The target is a protein of the serine hydrolase family, and the binder is a helical minibinder of 68 residues.

Target sequence: MKRAFIIHCWDGKPEYCWYPWLASELKNRGFIVSIPEMPETAFPKESLWIPFLQDIIGNPDEETLLIGHSIGSVAILRYLETLQDHEAIGAVILVAGFSDTLGLSEIANFFEKPLNFAKMKEHCKKFFTIFSENDPFVPVHHAQIFEKELGATTEVLSGRGHFSGPIDKEESCVMIPELLPLVDTLDL

Starting binder: MRRRVLSFPAFYAAAVERGIDGVDVPTVHAMYRQFVDRYGDDPELQEARRSEAPRAEEVLRRLLEELQ

The predicted pose of the binder on its target:
Amino acid sequence: MKRAFIIHCWDGKPEYCWYPWLASELKNRGFIVSIPEMPETAFPKESLWIPFLQDIIGNPDEETLLIGHSIGSVAILRYLETLQDHEAIGAVILVAGFSDTLGLSEIANFFEKPLNFAKMKEHCKKFFTIFSENDPFVPVHHAQIFEKELGATTEVLSGRGHFSGPIDKEESCVMIPELLPLVDTLDL
Amino acid sequence: MRRRVLSFPAFYAAAVERGIDGVDVPTVHAMYRQFVDRYGDDPELQEARRSEAPRAEEVLRRLLEELQ
């Protein structure tokens, strides 16, 4: 049974941005889709988000797809570090993901220890990333970090901001069509 | 619950809505930290944040004007 989880951004919610659109597209492709409402979304904590992800995902397998937006991408990476040796994830898609605090003390709690990319790669063989050149929060050099450290396949777009409504025009955030070819290349 | 008035993304969105030109994320984040420091312990503002945005918007407008 193919399962997909969409992990929203900081201060996000399940009905936000492109999440409902992607959920519909994934359902049409045979996925059971979850967009959980994460705890304390205004003040996210790794110590809350990771146990919550462990609970909602349950037993991961190679038919499990994880899609993260912004801090949700970081949460997925931290979740991968917690997996047991036999556990695996089919694919991970990081939308506007990042690898340091971005100078924002409010989310520094997700970065108190180095990201363990080698550990993440033990549990997933397919990483994809999408960035926008004009993202005001996330510099595109994070794409090169994920390419180098995760072997990620990267797409860098123009004019998409942070892929979120309050920062970008709402019509620009309601879908990310570039995600669909990535999903269609997955052999889950 | 929490003692913070607004999340940083909500503060940033309000700044963008008000057309703060030439203001980058580090600058808006410094404004946000100043806002939290000044108003984070205000019991009336903390209570108003839970139920309505207008008071928080008024404080934000004033802070953004002071930083210009």

The target's site consists mostly of loops. It offers hydrophobic side chains (Trp10, Ala42, Phe43, Leu104, Pro136, Phe137), charged ones (Asp11, Glu106, Lys169), and Pro166 and Ile167 on a helix. The binder meets it with an N-terminal loop and its first two helices.

All structures and outcomes here are model predictions, not experimental results. Each trial makes substitutions in the parent sequence, the best design so far, and is judged against it.

## Trial 1

P9Y+Y32F+R33E+R50V alters three of the binder's contact residues. Pro9 rests against the target's Trp10 and Asp11, Tyr32 lies against Glu106, and Arg33 forms a salt bridge with that glutamate. Arg50 has no lasting contact.

The variant underperforms in silico. Tyr9 reaches further, hydrogen-bonding to the target's Ser164, but Phe32 only grazes Glu106 and the salt bridge disappears. Replacing a positive charge with a negative one near Glu106 plausibly outweighs any gain.

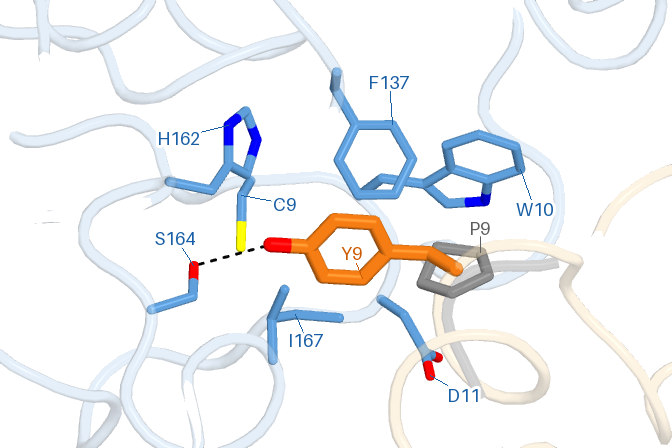
P9Y near the target's Trp10, Asp11 and Ser164, with the old side chain gray, the new one orange and target residues blue. Here and below, any dashes link polar atoms that lie close in one sampled model; the text follows the consensus of the predictions, so the two can differ.

## Trial 2

V5Q+L6V changes the binder's N-terminal loop, where Val5 has no steady partner and Leu6 brushes the target's Phe43.

The pair is predicted to be neutral. Gln5 settles against Phe43 while Val6 remains marginal, so an added contact brings no net gain.

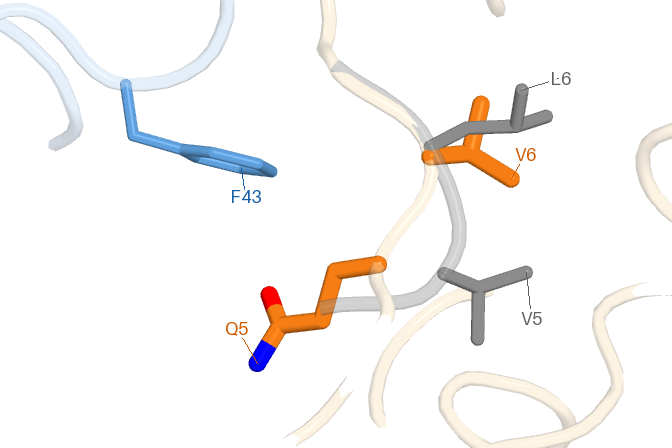
V5Q and L6V beside the target's Phe43.

## Trial 3

V5Q+R50L replaces two binder loop residues, neither in sustained contact with the target.

This design outperforms the parent sequence in silico and replaces it. Gln5 again lies against the target's Phe43, and Leu50 stays off the interface. Since V5Q also appears in a neutral trial, R50L may contribute, but neither is tested alone.

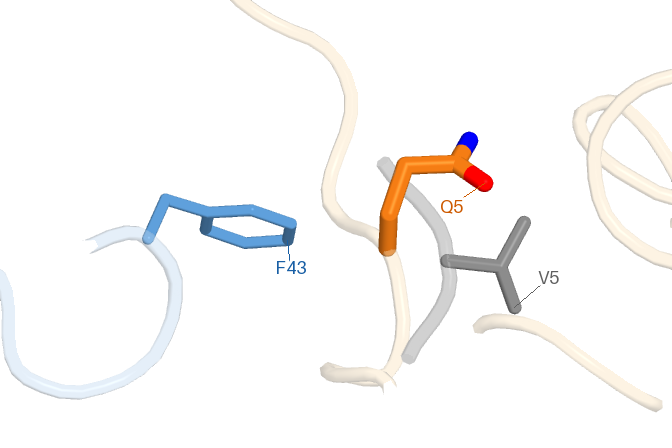
V5Q beside the target's Phe43.

## Trial 4

In S7G+Y12E+A13L+V25Y, the binder's Ser7 starts out hydrogen-bonded to the target's Asp11 and touching Ala42. Tyr12 covers Phe137 and Ile167, Ala13 skims Pro166 and Ile167, and Val25 meets Pro136 and Phe137.

The set is predicted to be strongly deleterious, and the binder cannot be placed reliably. Likely causes include the missing serine hydroxyl, a charge against hydrophobic surface, and crowding at position 25.

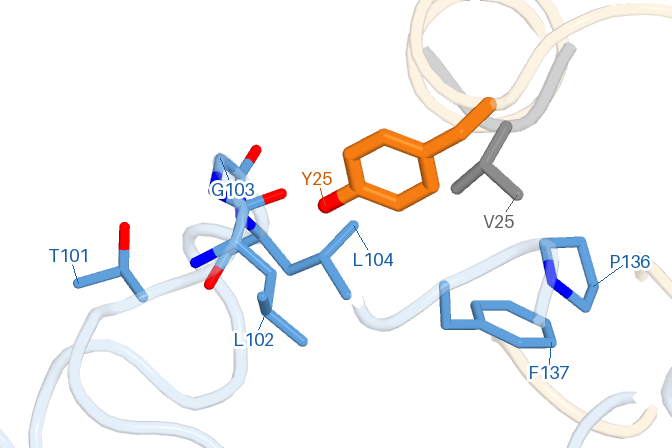
V25Y overlaid on the parent's pose, near the target's Leu104, Pro136 and Phe137.

## Trial 5

L6M+S7P+P9D+Y32P replaces the binder's Leu6, at the edge of the target's Phe43, along with its contacts to Asp11 and Ala42 (Ser7), Trp10 and Asp11 (Pro9), and Glu106 (Tyr32).

The variant underperforms by a wide margin in silico, and its position is uncertain. Asp9 could repel the target's Asp11, while Pro32, lacking a backbone NH, could disrupt the second helix.

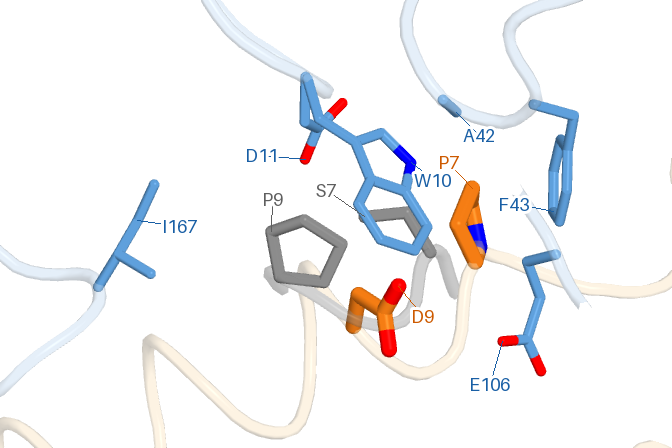
S7P and P9D overlaid on the parent's pose, near the target's Trp10, Asp11 and Ala42.

## Trial 6

S7D+F8L+P9V+Y12L spans the start of the binder's first helix. Ser7 hydrogen-bonds to the target's Asp11, Phe8 lies against Trp10 and Leu104, Pro9 against Trp10 and Asp11, and Tyr12 against Phe137 and Ile167.

The predicted effect is severely deleterious, with no dependable binding geometry. Two leucines may not fill the space of two aromatic rings, and Asp7 brings a like charge toward the target's Asp11.

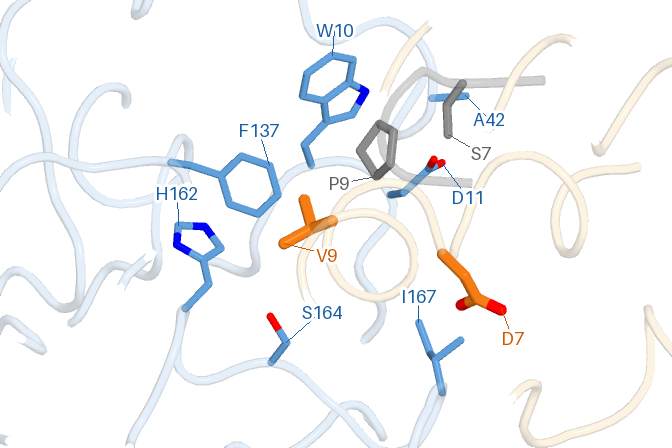
P9V and S7D near the target's Trp10, Asp11 and Ala42.

## Trial 7

A10I+A15V enlarges two alanines in the binder's first helix. Ala10 grazes the target's Asp11, and Ala15 has no steady partner.

In silico, the variant matches the parent sequence. Both positions stay peripheral, which probably explains their tolerance. The target's Asp11 gains a salt bridge from the binder's Arg4 but loses contact with Pro9.

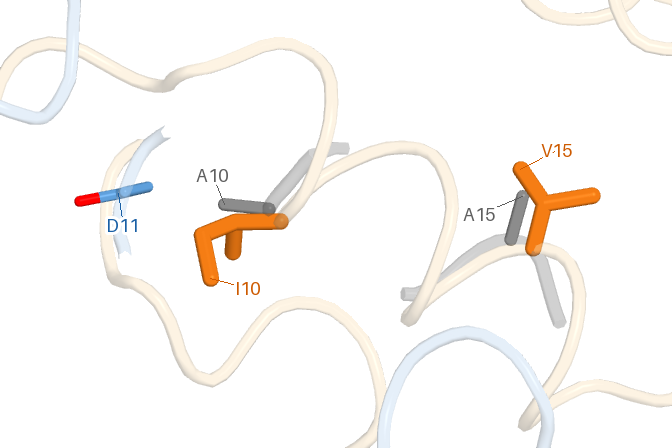
A10I and A15V with the target's Asp11.

## Trial 8

Y12L+H29V removes two binder rings. Tyr12 covers the target's Phe137 and Ile167, while His29 touches Leu104 and hydrogen-bonds to Glu106.

The pair is predicted to be strongly deleterious. Leu12 keeps both partners, but Val29 retains only Leu104. The binder's Phe8 also loses Leu104, although Arg33 gains a hydrogen bond to Ser105. Valine cannot replace histidine's polar interaction, a likely cost, though the smaller residue at position 12 may share the blame.

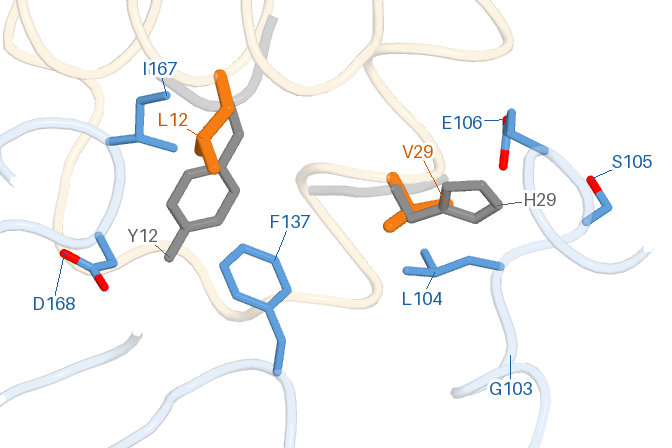
Y12L and H29V among the target's Leu104, Glu106, Phe137 and Ile167.

## Trial 9

A10F+Y32N changes the binder's Ala10, at the fringe of the target's Asp11, and Tyr32, which leans on Glu106.

The design greatly underperforms in silico and yields no trustworthy arrangement. Asparagine may offer Glu106 too little surface, or phenylalanine may be too bulky where isoleucine fits.

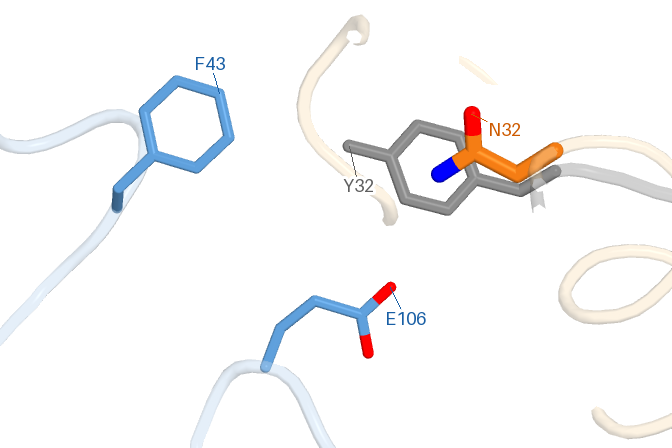
Y32N near the target's Phe43 and Glu106.

## Trial 10

L6V+A15V+R18F+E47S involves little of the interface. The binder's Leu6 brushes the target's Phe43, and the other three residues make no lasting contact.

The combination is predicted to be beneficial and becomes the parent sequence. No new contact explains this, and the binder's Asp21 even loses a salt bridge to the target's Lys169. An effect on the binder's own fold is possible, but no single substitution can be credited.

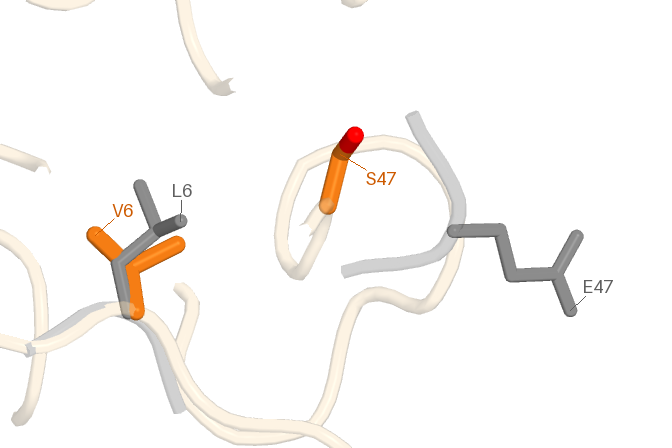
L6V and E47S, with no target residue close enough to be drawn.

## Trial 11

F8L+P9N+V25E+Y32H touches both interface helices. The binder's Phe8 contacts the target's Trp10, Leu104 and Phe137, Pro9 meets Trp10 and Asp11, Val25 meets Pro136 and Phe137, and Tyr32 meets Glu106.

Here the variant underperforms sharply in silico, leaving the complex unresolved. Shrinking Phe8 and introducing polar groups at positions 9 and 25 probably spoils the hydrophobic fit.

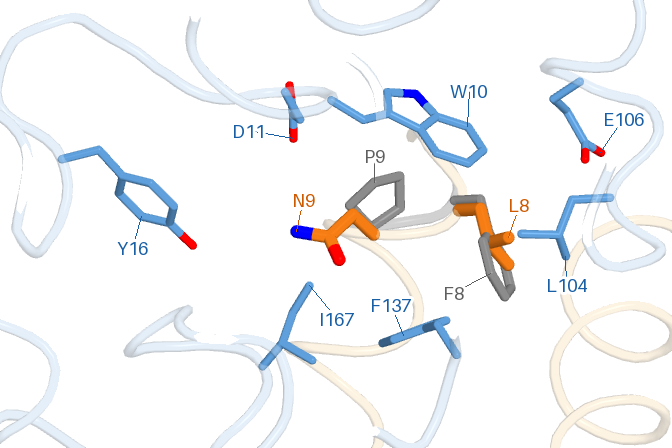
P9N and F8L overlaid on the parent's pose, near the target's Trp10, Asp11, Leu104 and Phe137.

## Trial 12

A10I+E58A revisits the binder's Ala10, which skims the target's Asp11, and changes Glu58, a third-helix residue off the interface.

The prediction is neutral. Ile10 remains marginal and Ala58 finds no partner. Salt bridges appear from the binder's Arg4 to Asp11 and from Asp21 to Lys169, but such pairs may add little where water competes for the charges.

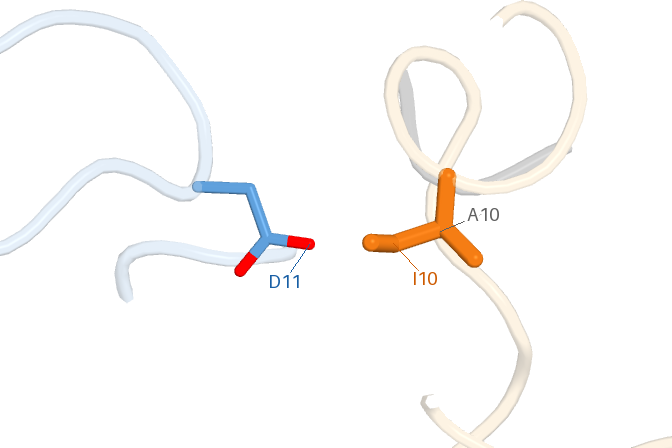
A10I beside the target's Asp11.

## Trial 13

V6F+F8E+A10V+Y12N replaces two marginal binder residues, Val6 and Ala10, and two rings. Phe8 contacts the target's Trp10, Leu104 and Phe137, and Tyr12 contacts Phe137 and Ile167.

These substitutions are predicted to be highly deleterious, and no credible placement emerges. Glutamate and asparagine would have to shed water against hydrophobic partners that offer little compensation.

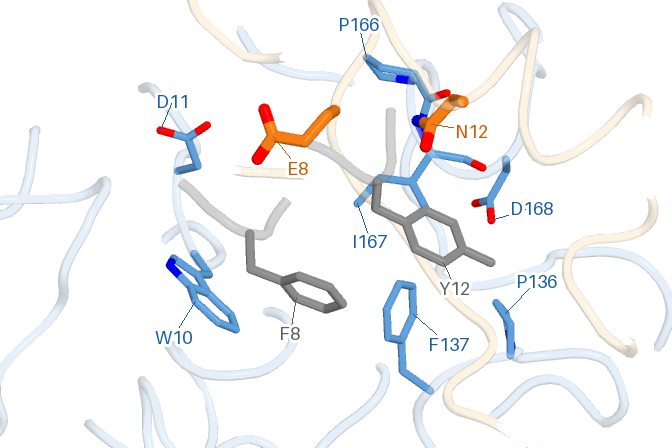
Y12N and F8E overlaid on the parent's pose, near the target's Trp10, Phe137 and Ile167.

## Trial 14

Q5I+Y12A+V16W+R33Y changes four binder contacts. Gln5 lies against the target's Phe43, and Tyr12 against Phe137 and Ile167. Val16 touches Lys169 and hydrogen-bonds to it through the backbone, while Arg33 pairs with Glu106.

The result underperforms in silico. Ile5 and Ala12 make only glancing contacts, and Trp16 trades Lys169 for Pro136, Phe137 and Ile167. Tyr33 hydrogen-bonds to Ser105, but Glu106 loses both its salt bridge and the binder's Tyr32. Tryptophan may partly cover for the missing ring without offsetting the other losses.

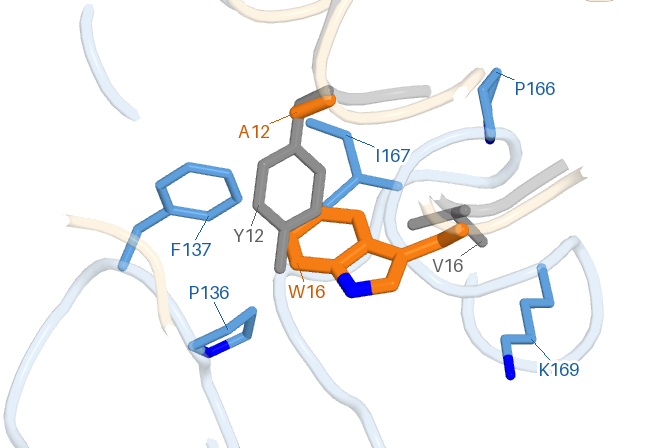
V16W and Y12A near the target's Pro136, Phe137, Ile167 and Lys169.

## Trial 15

Q5V+S47E+R49F+E52L reverses two earlier substitutions and adds two others. Of these binder loop residues, only Gln5 holds a contact, with the target's Phe43.

The variant performs on a par with the parent sequence in silico. Val5 also reaches Phe43 and the others remain unengaged, suggesting that neither Gln5 nor Ser47 is essential.

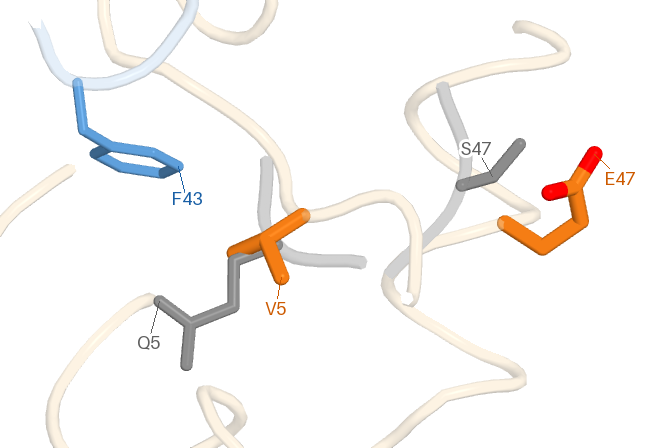
Q5V and S47E with the target's Phe43.

## Trial 16

E17R+V25F reverses the charge of the binder's Glu17, which grazes the target's Lys169, and enlarges Val25, which sits against Pro136 and Phe137.

The pair is predicted to be deleterious. Arg17 has no steady contact, and Phe25 exchanges Pro136 for Leu104 while keeping Phe137. The binder's Tyr12 picks up Pro136. The new ring may fit less well than valine, or Lys169 may repel the arginine.

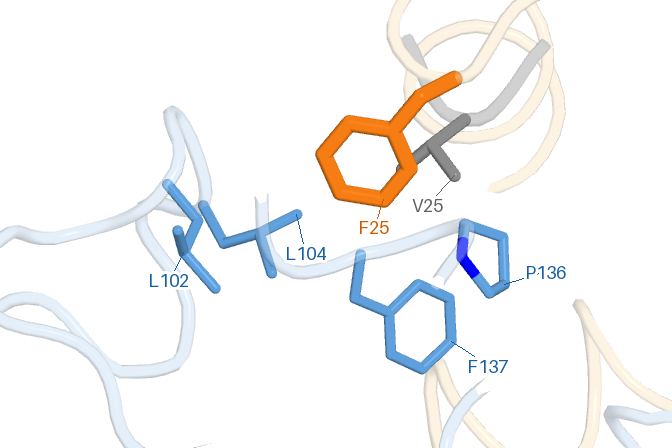
V25F near the target's Leu104, Pro136 and Phe137.

## Trial 17

V6F+P9G+Y12M+E17D alters the binder's light contacts with the target's Phe43 (Val6) and Lys169 (Glu17). It also replaces Pro9, against Trp10 and Asp11, and Tyr12, against Phe137 and Ile167.

In silico, the variant underperforms heavily, and its orientation on the target is unclear. Glycine and methionine replace rigid rings with flexible residues, which may weaken the fit.

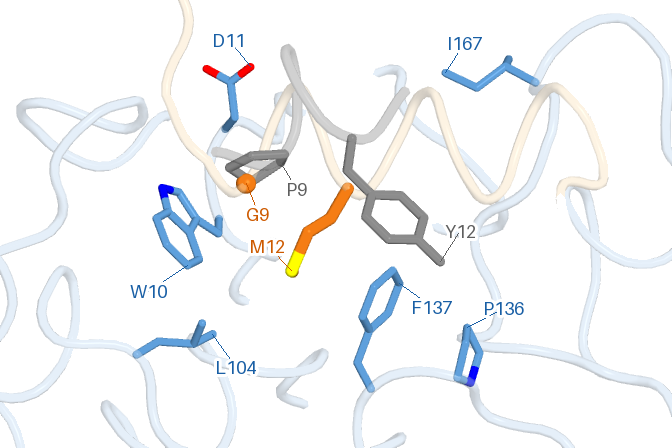
Y12M and P9G overlaid on the parent's pose, near the target's Trp10, Asp11, Phe137 and Ile167.

## The final design

The best design comes from trial 10 and carries V5Q+L6V+A15V+R18F+E47S+R50L. It far outperforms the starting binder in silico, with a confidently modelled interface.

Final binder: MRRRQVSFPAFYAAVVEFGIDGVDVPTVHAMYRQFVDRYGDDPELQSARLSEAPRAEEVLRRLLEELQ

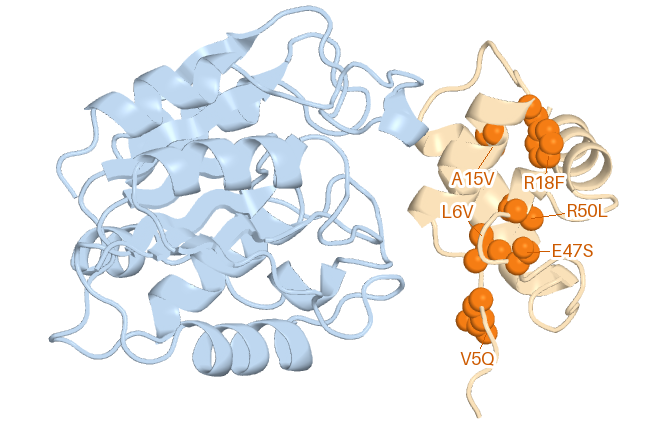
The final complex, with the target pale blue, the binder pale orange and side chains that differ from the start as orange spheres.

## What the target wants

The predictions favor a hydrophobic center on the binder: aromatic Phe8 and Tyr12, rigid Pro9 and compact Val25, together covering the target's Trp10, Leu104, Pro136, Phe137 and Ile167. Around it, they favor a small hydrogen-bonding residue, Ser7, for Asp11, and His29, Tyr32 and positively charged Arg33 for Glu106. The binder's Gln5, Ala13 and Val16 complete the rim at Phe43, Pro166 and Lys169.

They disfavor smaller or polar replacements for the central rings, bulk at position 25, acids facing Asp11 or Glu106, and proline within the second helix. Because substitutions come in groups, these preferences are inferences. The predicted gains come from changes at or beyond the rim that leave the central residues intact.